The target was an Hpt domain-containing protein from Eisenbergiella tayi.

Target sequence: MKFLKMVLKDTSFKDLCDAMEEQDYEKAFRAVHTLKGVLLNLGLTVQGRYAAALTEALRGRQENEEIKPLFTQLVSSYGEMCSAIKELAETSETGGIQNG

Starting antibody Fv, with heavy (HC) and light (LC) chains each numbered sequentially: VH: QVQLQQSDAELVKPGASVKISCKASGYNFAKFDIHWAKQKPEQGLEWIGYIYPKNGDSKYNEKFKGKATLTADKSSSTAYMQLNSLTSEDSAVYFCKRDWFRHWGQGTTLTVSS VL: DIQMTQSPASLSVSVGETVTITCRASENIPSLLAWYQQKQGKSPQLLVYAPVVLRDGVPSRFSGSGSGTQYSLKINSLQSEDFGSYYCQHEPDDLLTFGGGTRLEIK

Modelled complex:
Amino acid sequence: MKFLKMVLKDTSFKDLCDAMEEQDYEKAFRAVHTLKGVLLNLGLTVQGRYAAALTEALRGRQENEEIKPLFTQLVSSYGEMCSAIKELAETSETGGIQNG
Amino acid sequence: QVQLQQSDAELVKPGASVKISCKASGYNFAKFDIHWAKQKPEQGLEWIGYIYPKNGDSKYNEKFKGKATLTADKSSSTAYMQLNSLTSEDSAVYFCKRDWFRHWGQGTTLTVSS
Amino acid sequence: DIQMTQSPASLSVSVGETVTITCRASENIPSLLAWYQQKQGKSPQLLVYAPVVLRDGVPSRFSGSGSGTQYSLKINSLQSEDFGSYYCQHEPDDLLTFGGGTRLEIK
Repeated sequence: MKFLKMVLKDTSFKDLCDAMEEQDYEKAFRAVHTLKGVLLNLGLTVQGRYAAALTEALRGRQENEEIKPLFTQLVSSYGEMCSAIKELAETSETGGIQNG
Repeated sequence: QVQLQQSDAELVKPGASVKISCKASGYNFAKFDIHWAKQKPEQGLEWIGYIYPKNGDSKYNEKFKGKATLTADKSSSTAYMQLNSLTSEDSAVYFCKRDWFRHWGQGTTLTVSS
Repeated sequence: DIQMTQSPASLSVSVGETVTITCRASENIPSLLAWYQQKQGKSPQLLVYAPVVLRDGVPSRFSGSGSGTQYSLKINSLQSEDFGSYYCQHEPDDLLTFGGGTRLEIK
């Protein structure tokens, strides 16, 4: 649980998304290569495999038809992971902090 | 660094046409779609269409086919939207934006007034 | 065609409260979804995209979540400068789609 929250603090996914929006495939490759390592070291095998596939598609640092589908697949899987981690954290808390 | 600078506000009569420009800088203009959106006062955003400047490919929301024509000039890094047969329903702010999320023009206000 | 349903359409809240705005897609979508804030008379400003990535300079009280058909923007401890309109955007291969918007007003 605690080290799964460390994934949410990692900046490589954000760096990947920023680079992809700018079509900066050098930065995108470096970001996804780092992200792959983070995900696999934490045992997040599904997300890690999507990151690995995108790493290989970006190795040439050029646009090709595989990049966007693989990126989109990684983004969806990463979002599901983030939602699951946040739900687990929230189930340990039952009260609001607002005066009501 | 990336900037989309739109042309000034327009005041026009019904039945006229107008051409709104969106001048891009700070990136490779040819490689990114330019989208256009309409926003009437106190209303939501409505997608009009896009143009891909590299090859001129475009796609339109069906609602705007025949109303809007999208073009791009690679030599001046400028995208254009022409609106025809103007009516008061065309009075709105029009935005250009770059593919995907981050970069928007400042908006161009069009007022169609008799 | 994918429809994006955004709720609520408007919300009146006090400074310091927590707000959640939702967008629901009519079918599973690729998670290339973004949230914008728009002040009156200004262009939309990106807050969150992909849908969990916070844009640089956006306060950490904003957060995004979601996948598949349901996406949310959460604002913790609302500040007076958060007043304005909020939109989600999905960019499918065929058609760019905006949610209907949420007007956030100070009570």

All structures and effects were computed, and none was confirmed by experiment.

## Design 1

Mutating LC serine 31 to glycine, in CDR-L1, had a positive predicted effect. The serine had packed against target Val75 and Ser76. Glycine gave up this packing but kept the backbone hydrogen bond to Ser76, while HC Trp100 gained contact with target Lys68. Removing the side chain may have let the loop settle more comfortably against the helix. This design became the incumbent.

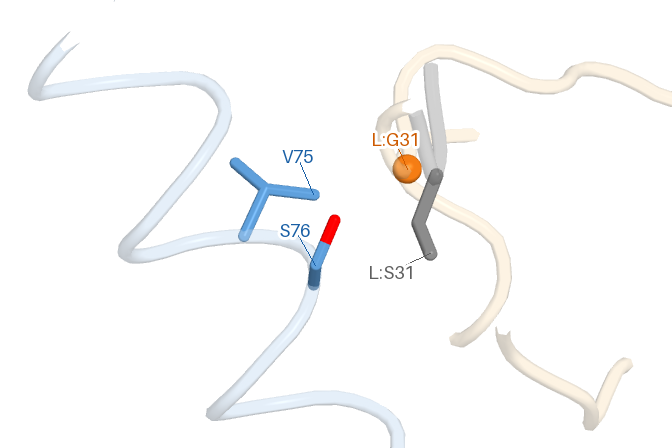
LC serine 31 to glycine beside target Val75 and Ser76, with old side chains gray, new ones orange and target residues blue in all close-ups. Dashes in these pictures mark polar contacts in a single prediction; the text follows the consensus of the predictions, so the two can differ.

## Design 2

HC arginine 102 to lysine, LC proline 30 to tyrosine and LC glutamate 91 to glutamine together had a negative predicted effect. In CDR-H3, the arginine had formed salt bridges with target Asp18 and Glu21; lysine kept only the first. LC Tyr30 extended its packing from target Thr72 to Ser76, and LC Gln91 lost a marginal contact with target Lys68. HC Trp100 also stopped packing on target Met20 and Glu21. These losses may have outweighed new hydrogen bonds elsewhere, and the incumbent stayed.

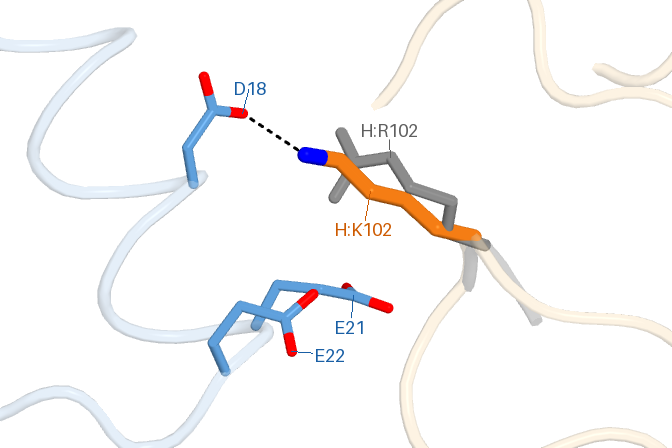
HC arginine 102 to lysine, with target Asp18, Glu21 and Glu22.

## Design 3

For HC arginine 102 to phenylalanine alone, the predicted effect was strongly negative. The complex could not be modelled with confidence. Phenylalanine cannot form the arginine's salt bridges to target Asp18 and Glu21, a loss this sequence background may have been unable to absorb. The mutation was set aside.

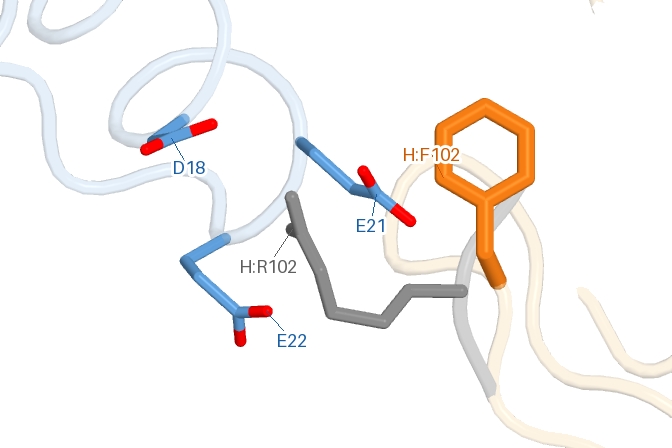
HC arginine 102 to phenylalanine, laid onto the incumbent's pose, with target Asp18, Glu21 and Glu22.

## Design 4

Three LC mutations, valine 53 to isoleucine, aspartate 56 to isoleucine and aspartate 94 to threonine, gave a large negative predicted effect and were discarded. No reliable pose emerged. In CDR-L2, LC Val53 had rested on target Phe13 and Lys14, and LC Asp56 had paired with that lysine; LC Asp94 had no stable contact. Crowding or the loss of the charge pair could have been responsible.

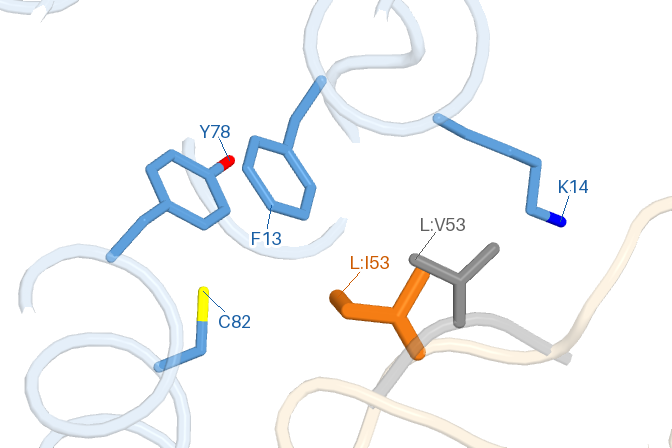
LC valine 53 to isoleucine, with target Phe13, Lys14, Tyr78 and Cys82.

## Design 5

HC asparagine 28 to threonine, HC tyrosine 52 to aspartate, HC arginine 102 to phenylalanine and LC aspartate 94 to asparagine were combined, and the predicted effect was positive. Only HC Phe102 touched the target consistently, keeping the backbone hydrogen bond to Glu21 and packing against that residue in place of the salt bridges. LC Tyr49 gained hydrogen bonds to the backbone of target Cys17 and Asp18, and LC Val53 reached Cys17, although HC Phe101 and LC Ala50 lost packing.

Given design 3, the phenylalanine apparently depended on one or more of its companions, for reasons the contacts did not reveal. All four mutations passed into the new incumbent.

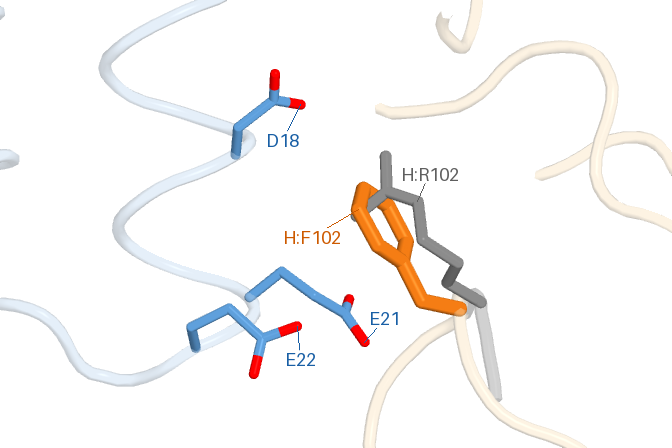
HC arginine 102 to phenylalanine, with target Asp18, Glu21 and Glu22.

## Design 6

Changing LC tyrosine 49 to threonine, alanine 50 to arginine and valine 52 to leucine had a strongly negative predicted effect. The placement of the antibody became uncertain. The framework tyrosine had packed on target Cys17 and hydrogen-bonded to Cys17 and Asp18, a reach that threonine probably lacked. LC Ala50 had grazed target Phe13, Cys17 and Val75, and LC Val52 had sat against target Phe13, Tyr78 and Cys82, so larger residues may have crowded this mostly nonpolar patch. None was retained.

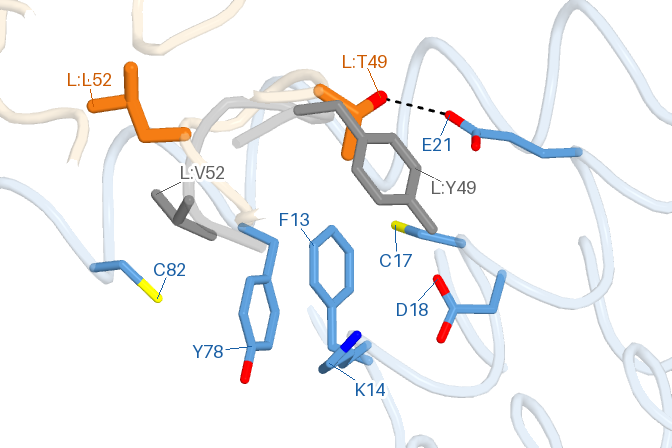
LC tyrosine 49 to threonine and valine 52 to leucine, with target Phe13, Lys14, Cys17, Asp18, Glu21, Tyr78 and Cys82.

## Design 7

With LC proline 30 to tryptophan, glycine 31 to serine and proline 51 to glutamine, the predicted effect was large and negative. Packing on target Thr72 and the backbone hydrogen bond to target Ser76 disappeared, and all three new residues only brushed the target. LC Leu32 and Val52 also lost their packing on target Phe71 and Tyr78, respectively. The added bulk may have held the light chain away from this helix. The incumbent was unchanged.

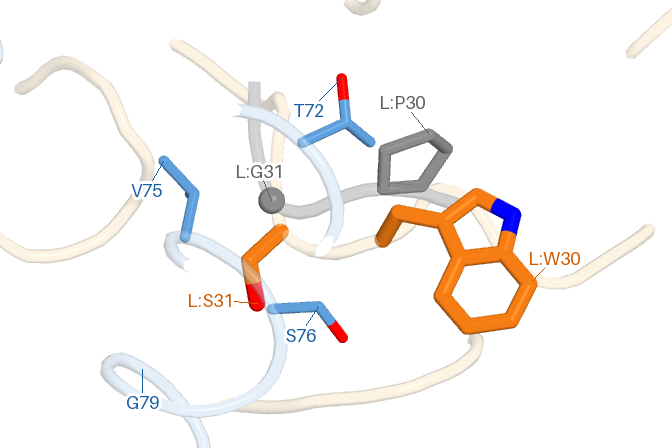
LC glycine 31 to serine and proline 30 to tryptophan, with target Thr72, Val75, Ser76 and Gly79.

## Design 8

HC arginine 98 to histidine, LC leucine 54 to glutamine and LC aspartate 56 to tryptophan produced a strongly negative predicted effect and were dropped. No dependable pose was obtained. In CDR-H3, the arginine had formed salt bridges with target Glu21 and Glu22, which a shorter, mostly neutral histidine would struggle to replace. The bridge from LC Asp56 to target Lys14 was removed too, while LC Leu54 had made only slight contact. Either lost charge could have mattered.

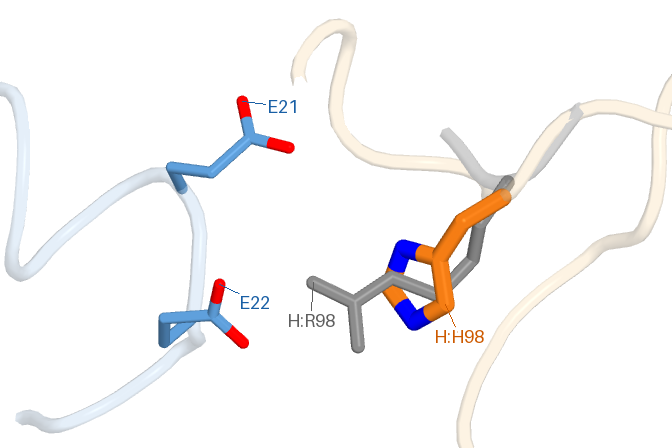
HC arginine 98 to histidine, laid onto the incumbent's pose, with target Glu21 and Glu22.

## Design 9

The predicted effect of HC tryptophan 100 to methionine, in CDR-H3, was about neutral. Methionine still packed on target Met20 and Glu21 but no longer on Lys68 or Phe71. LC Ala50 regained packing on target Phe13, and LC Tyr49 lost its hydrogen bond to target Cys17. A slimmer hydrophobic side chain thus seemed sufficient, though the incumbent kept tryptophan.

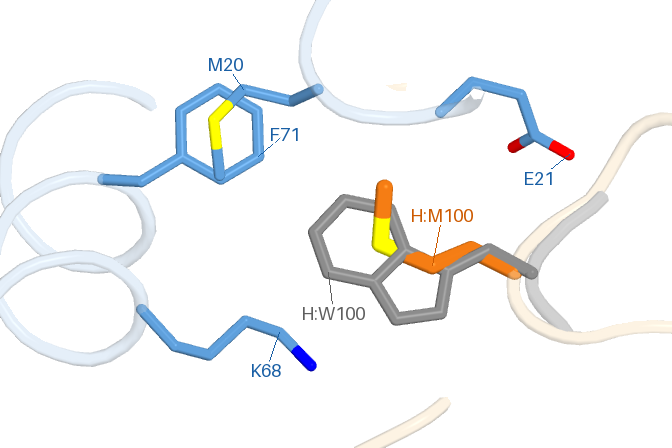
HC tryptophan 100 to methionine, with target Met20, Glu21, Lys68 and Phe71.

## Design 10

Mutation of HC phenylalanine 102 to glutamate had a large negative predicted effect. The backbone hydrogen bond and packing with target Glu21 persisted, but LC Gly31 lost its hydrogen bond to target Ser76. Repulsion was a plausible cause, since the new carboxylate lay near acidic target residues Asp18, Glu21 and Glu22. Phenylalanine remained in place.

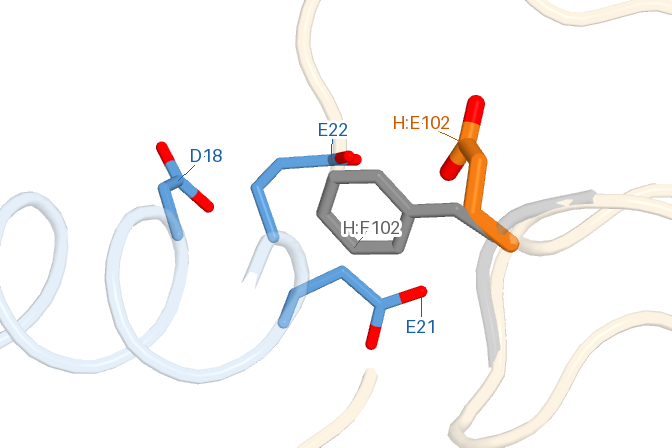
HC phenylalanine 102 to glutamate, with target Asp18, Glu21 and Glu22.

## Design 11

HC arginine 98 to methionine was strongly negative in its predicted effect. The model yielded no trustworthy pose. Methionine is long and flexible but can supply neither the salt bridges to target Glu21 and Glu22 nor the side-chain hydrogen bond to the Glu21 backbone. This single mutation suggested that the arginine's charged tip anchored the interface, and the incumbent retained it.

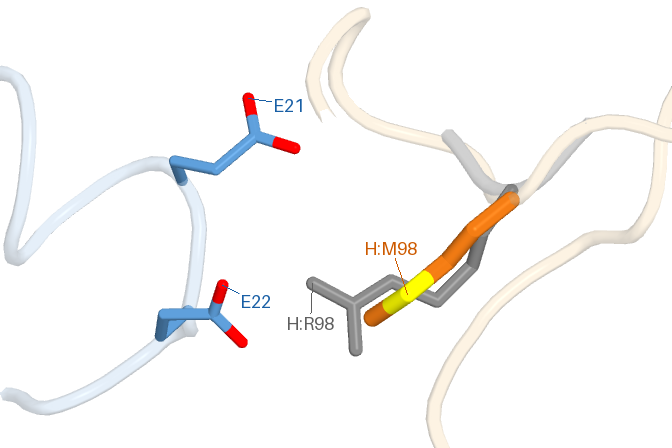
HC arginine 98 to methionine, laid onto the incumbent's pose, with target Glu21 and Glu22.

## Design 12

Exchanging LC arginine 55 for lysine, in CDR-L2, left the prediction essentially unchanged. Neither residue engaged the target steadily, and the charge was conserved, which probably explained the tolerance. The mutation was not adopted.

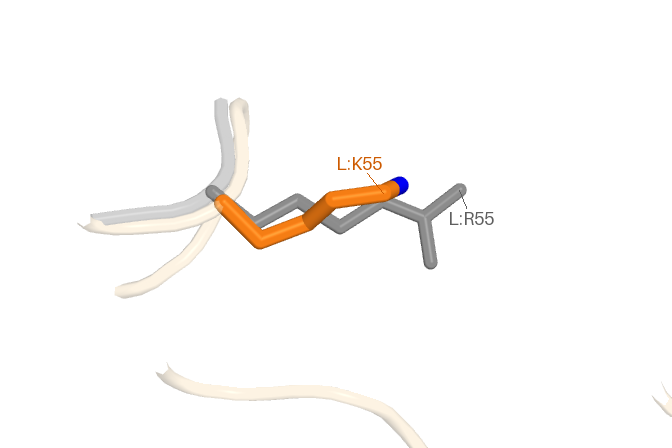
LC arginine 55 to lysine, with no target residue close enough to be drawn.

## Design 13

LC glutamate 91 to aspartate, in CDR-L3, had a roughly neutral predicted effect. The shorter side chain lost a faint contact with target Lys68, and HC Trp100 ceased packing on target Glu21. Neither appeared to contribute much in this background, and the incumbent stood.

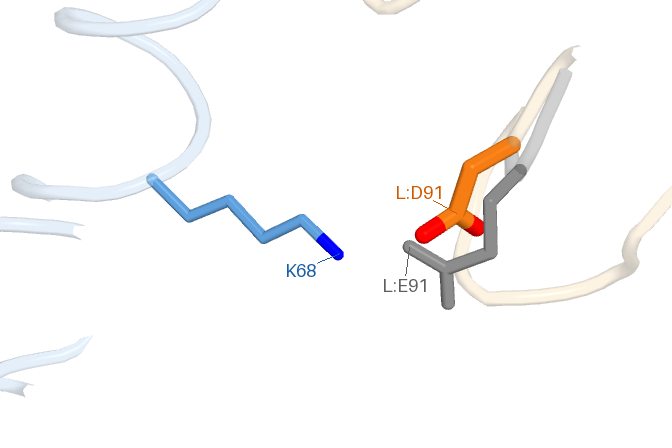
LC glutamate 91 to aspartate, with target Lys68.

## Design 14

For HC lysine 54 to tyrosine, in CDR-H2, the predicted effect was strongly negative. Neither side chain made a lasting contact with the target, so the contacts offered no explanation. The lysine was kept.

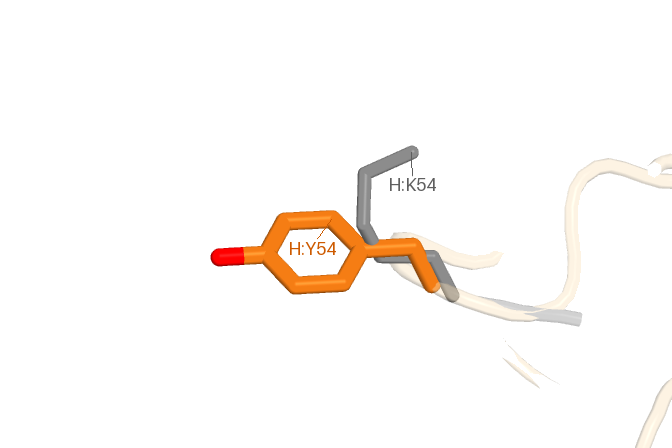
HC lysine 54 to tyrosine, with no target residue close enough to be drawn.

## Design 15

HC tryptophan 100 to methionine, LC leucine 33 to valine and LC proline 92 to glutamate jointly had a positive predicted effect. Of the tryptophan's packing partners, methionine kept only target Met20, and LC Tyr49 lost its hydrogen bond to target Cys17. Neither LC position touched the target steadily before or after. Because methionine alone had been neutral, the gain probably involved one or both LC mutations, perhaps through loop shape. All three were carried forward.

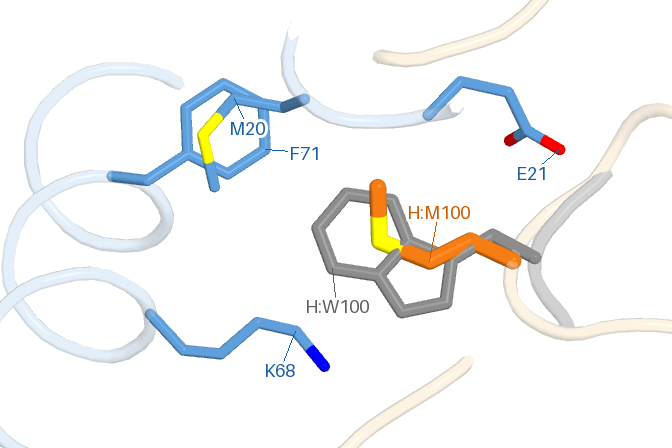
HC tryptophan 100 to methionine, with target Met20, Glu21, Lys68 and Phe71.

## Final design and target preferences

Design 15 was the best overall, with a confidently modelled interface and a large positive predicted effect relative to the start. It combined the mutations of designs 1, 5 and 15.

Final sequence: VH: QVQLQQSDAELVKPGASVKISCKASGYTFAKFDIHWAKQKPEQGLEWIGYIDPKNGDSKYNEKFKGKATLTADKSSSTAYMQLNSLTSEDSAVYFCKRDMFFHWGQGTTLTVSS VL: DIQMTQSPASLSVSVGETVTITCRASENIPGLVAWYQQKQGKSPQLLVYAPVVLRDGVPSRFSGSGSGTQYSLKINSLQSEDFGSYYCQHEEDNLLTFGGGTRLEIK

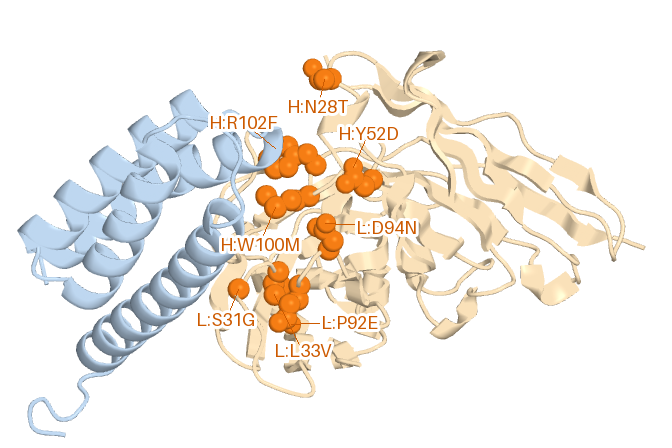
The whole final complex, with the target pale blue, the binder pale orange and side chains that differ from the start shown as orange spheres.

At the target's acidic patch, the predictions favored arginine at HC 98 to pair with Glu21 and Glu22, supported by backbone hydrogen bonds from HC 101 and 102 to Glu21 and a hydrogen bond from HC His103 to Glu22. HC 102 accepted arginine or, in a suitable background, phenylalanine. HC 100 accepted either hydrophobic residue tried against target Met20.

On the light chain, glycine was favored at LC 31 against target Ser76, flanked by LC Pro30 and Leu32 on target Phe71, Thr72 and Val75. The best designs also kept LC Tyr49 on target Cys17 and Asp18, compact valines at LC 52 and 53 around target Phe13, and LC Asp56 opposite target Lys14, although these positions were varied only in combinations. In the final model, LC Glu91 also formed a salt bridge with target Lys68.

The predictions disfavored removing the charge at HC 98, placing an acid at HC 102, introducing tyrosine at HC 54, and combinations that added bulk where CDR-L1 and CDR-L2 met the target helices.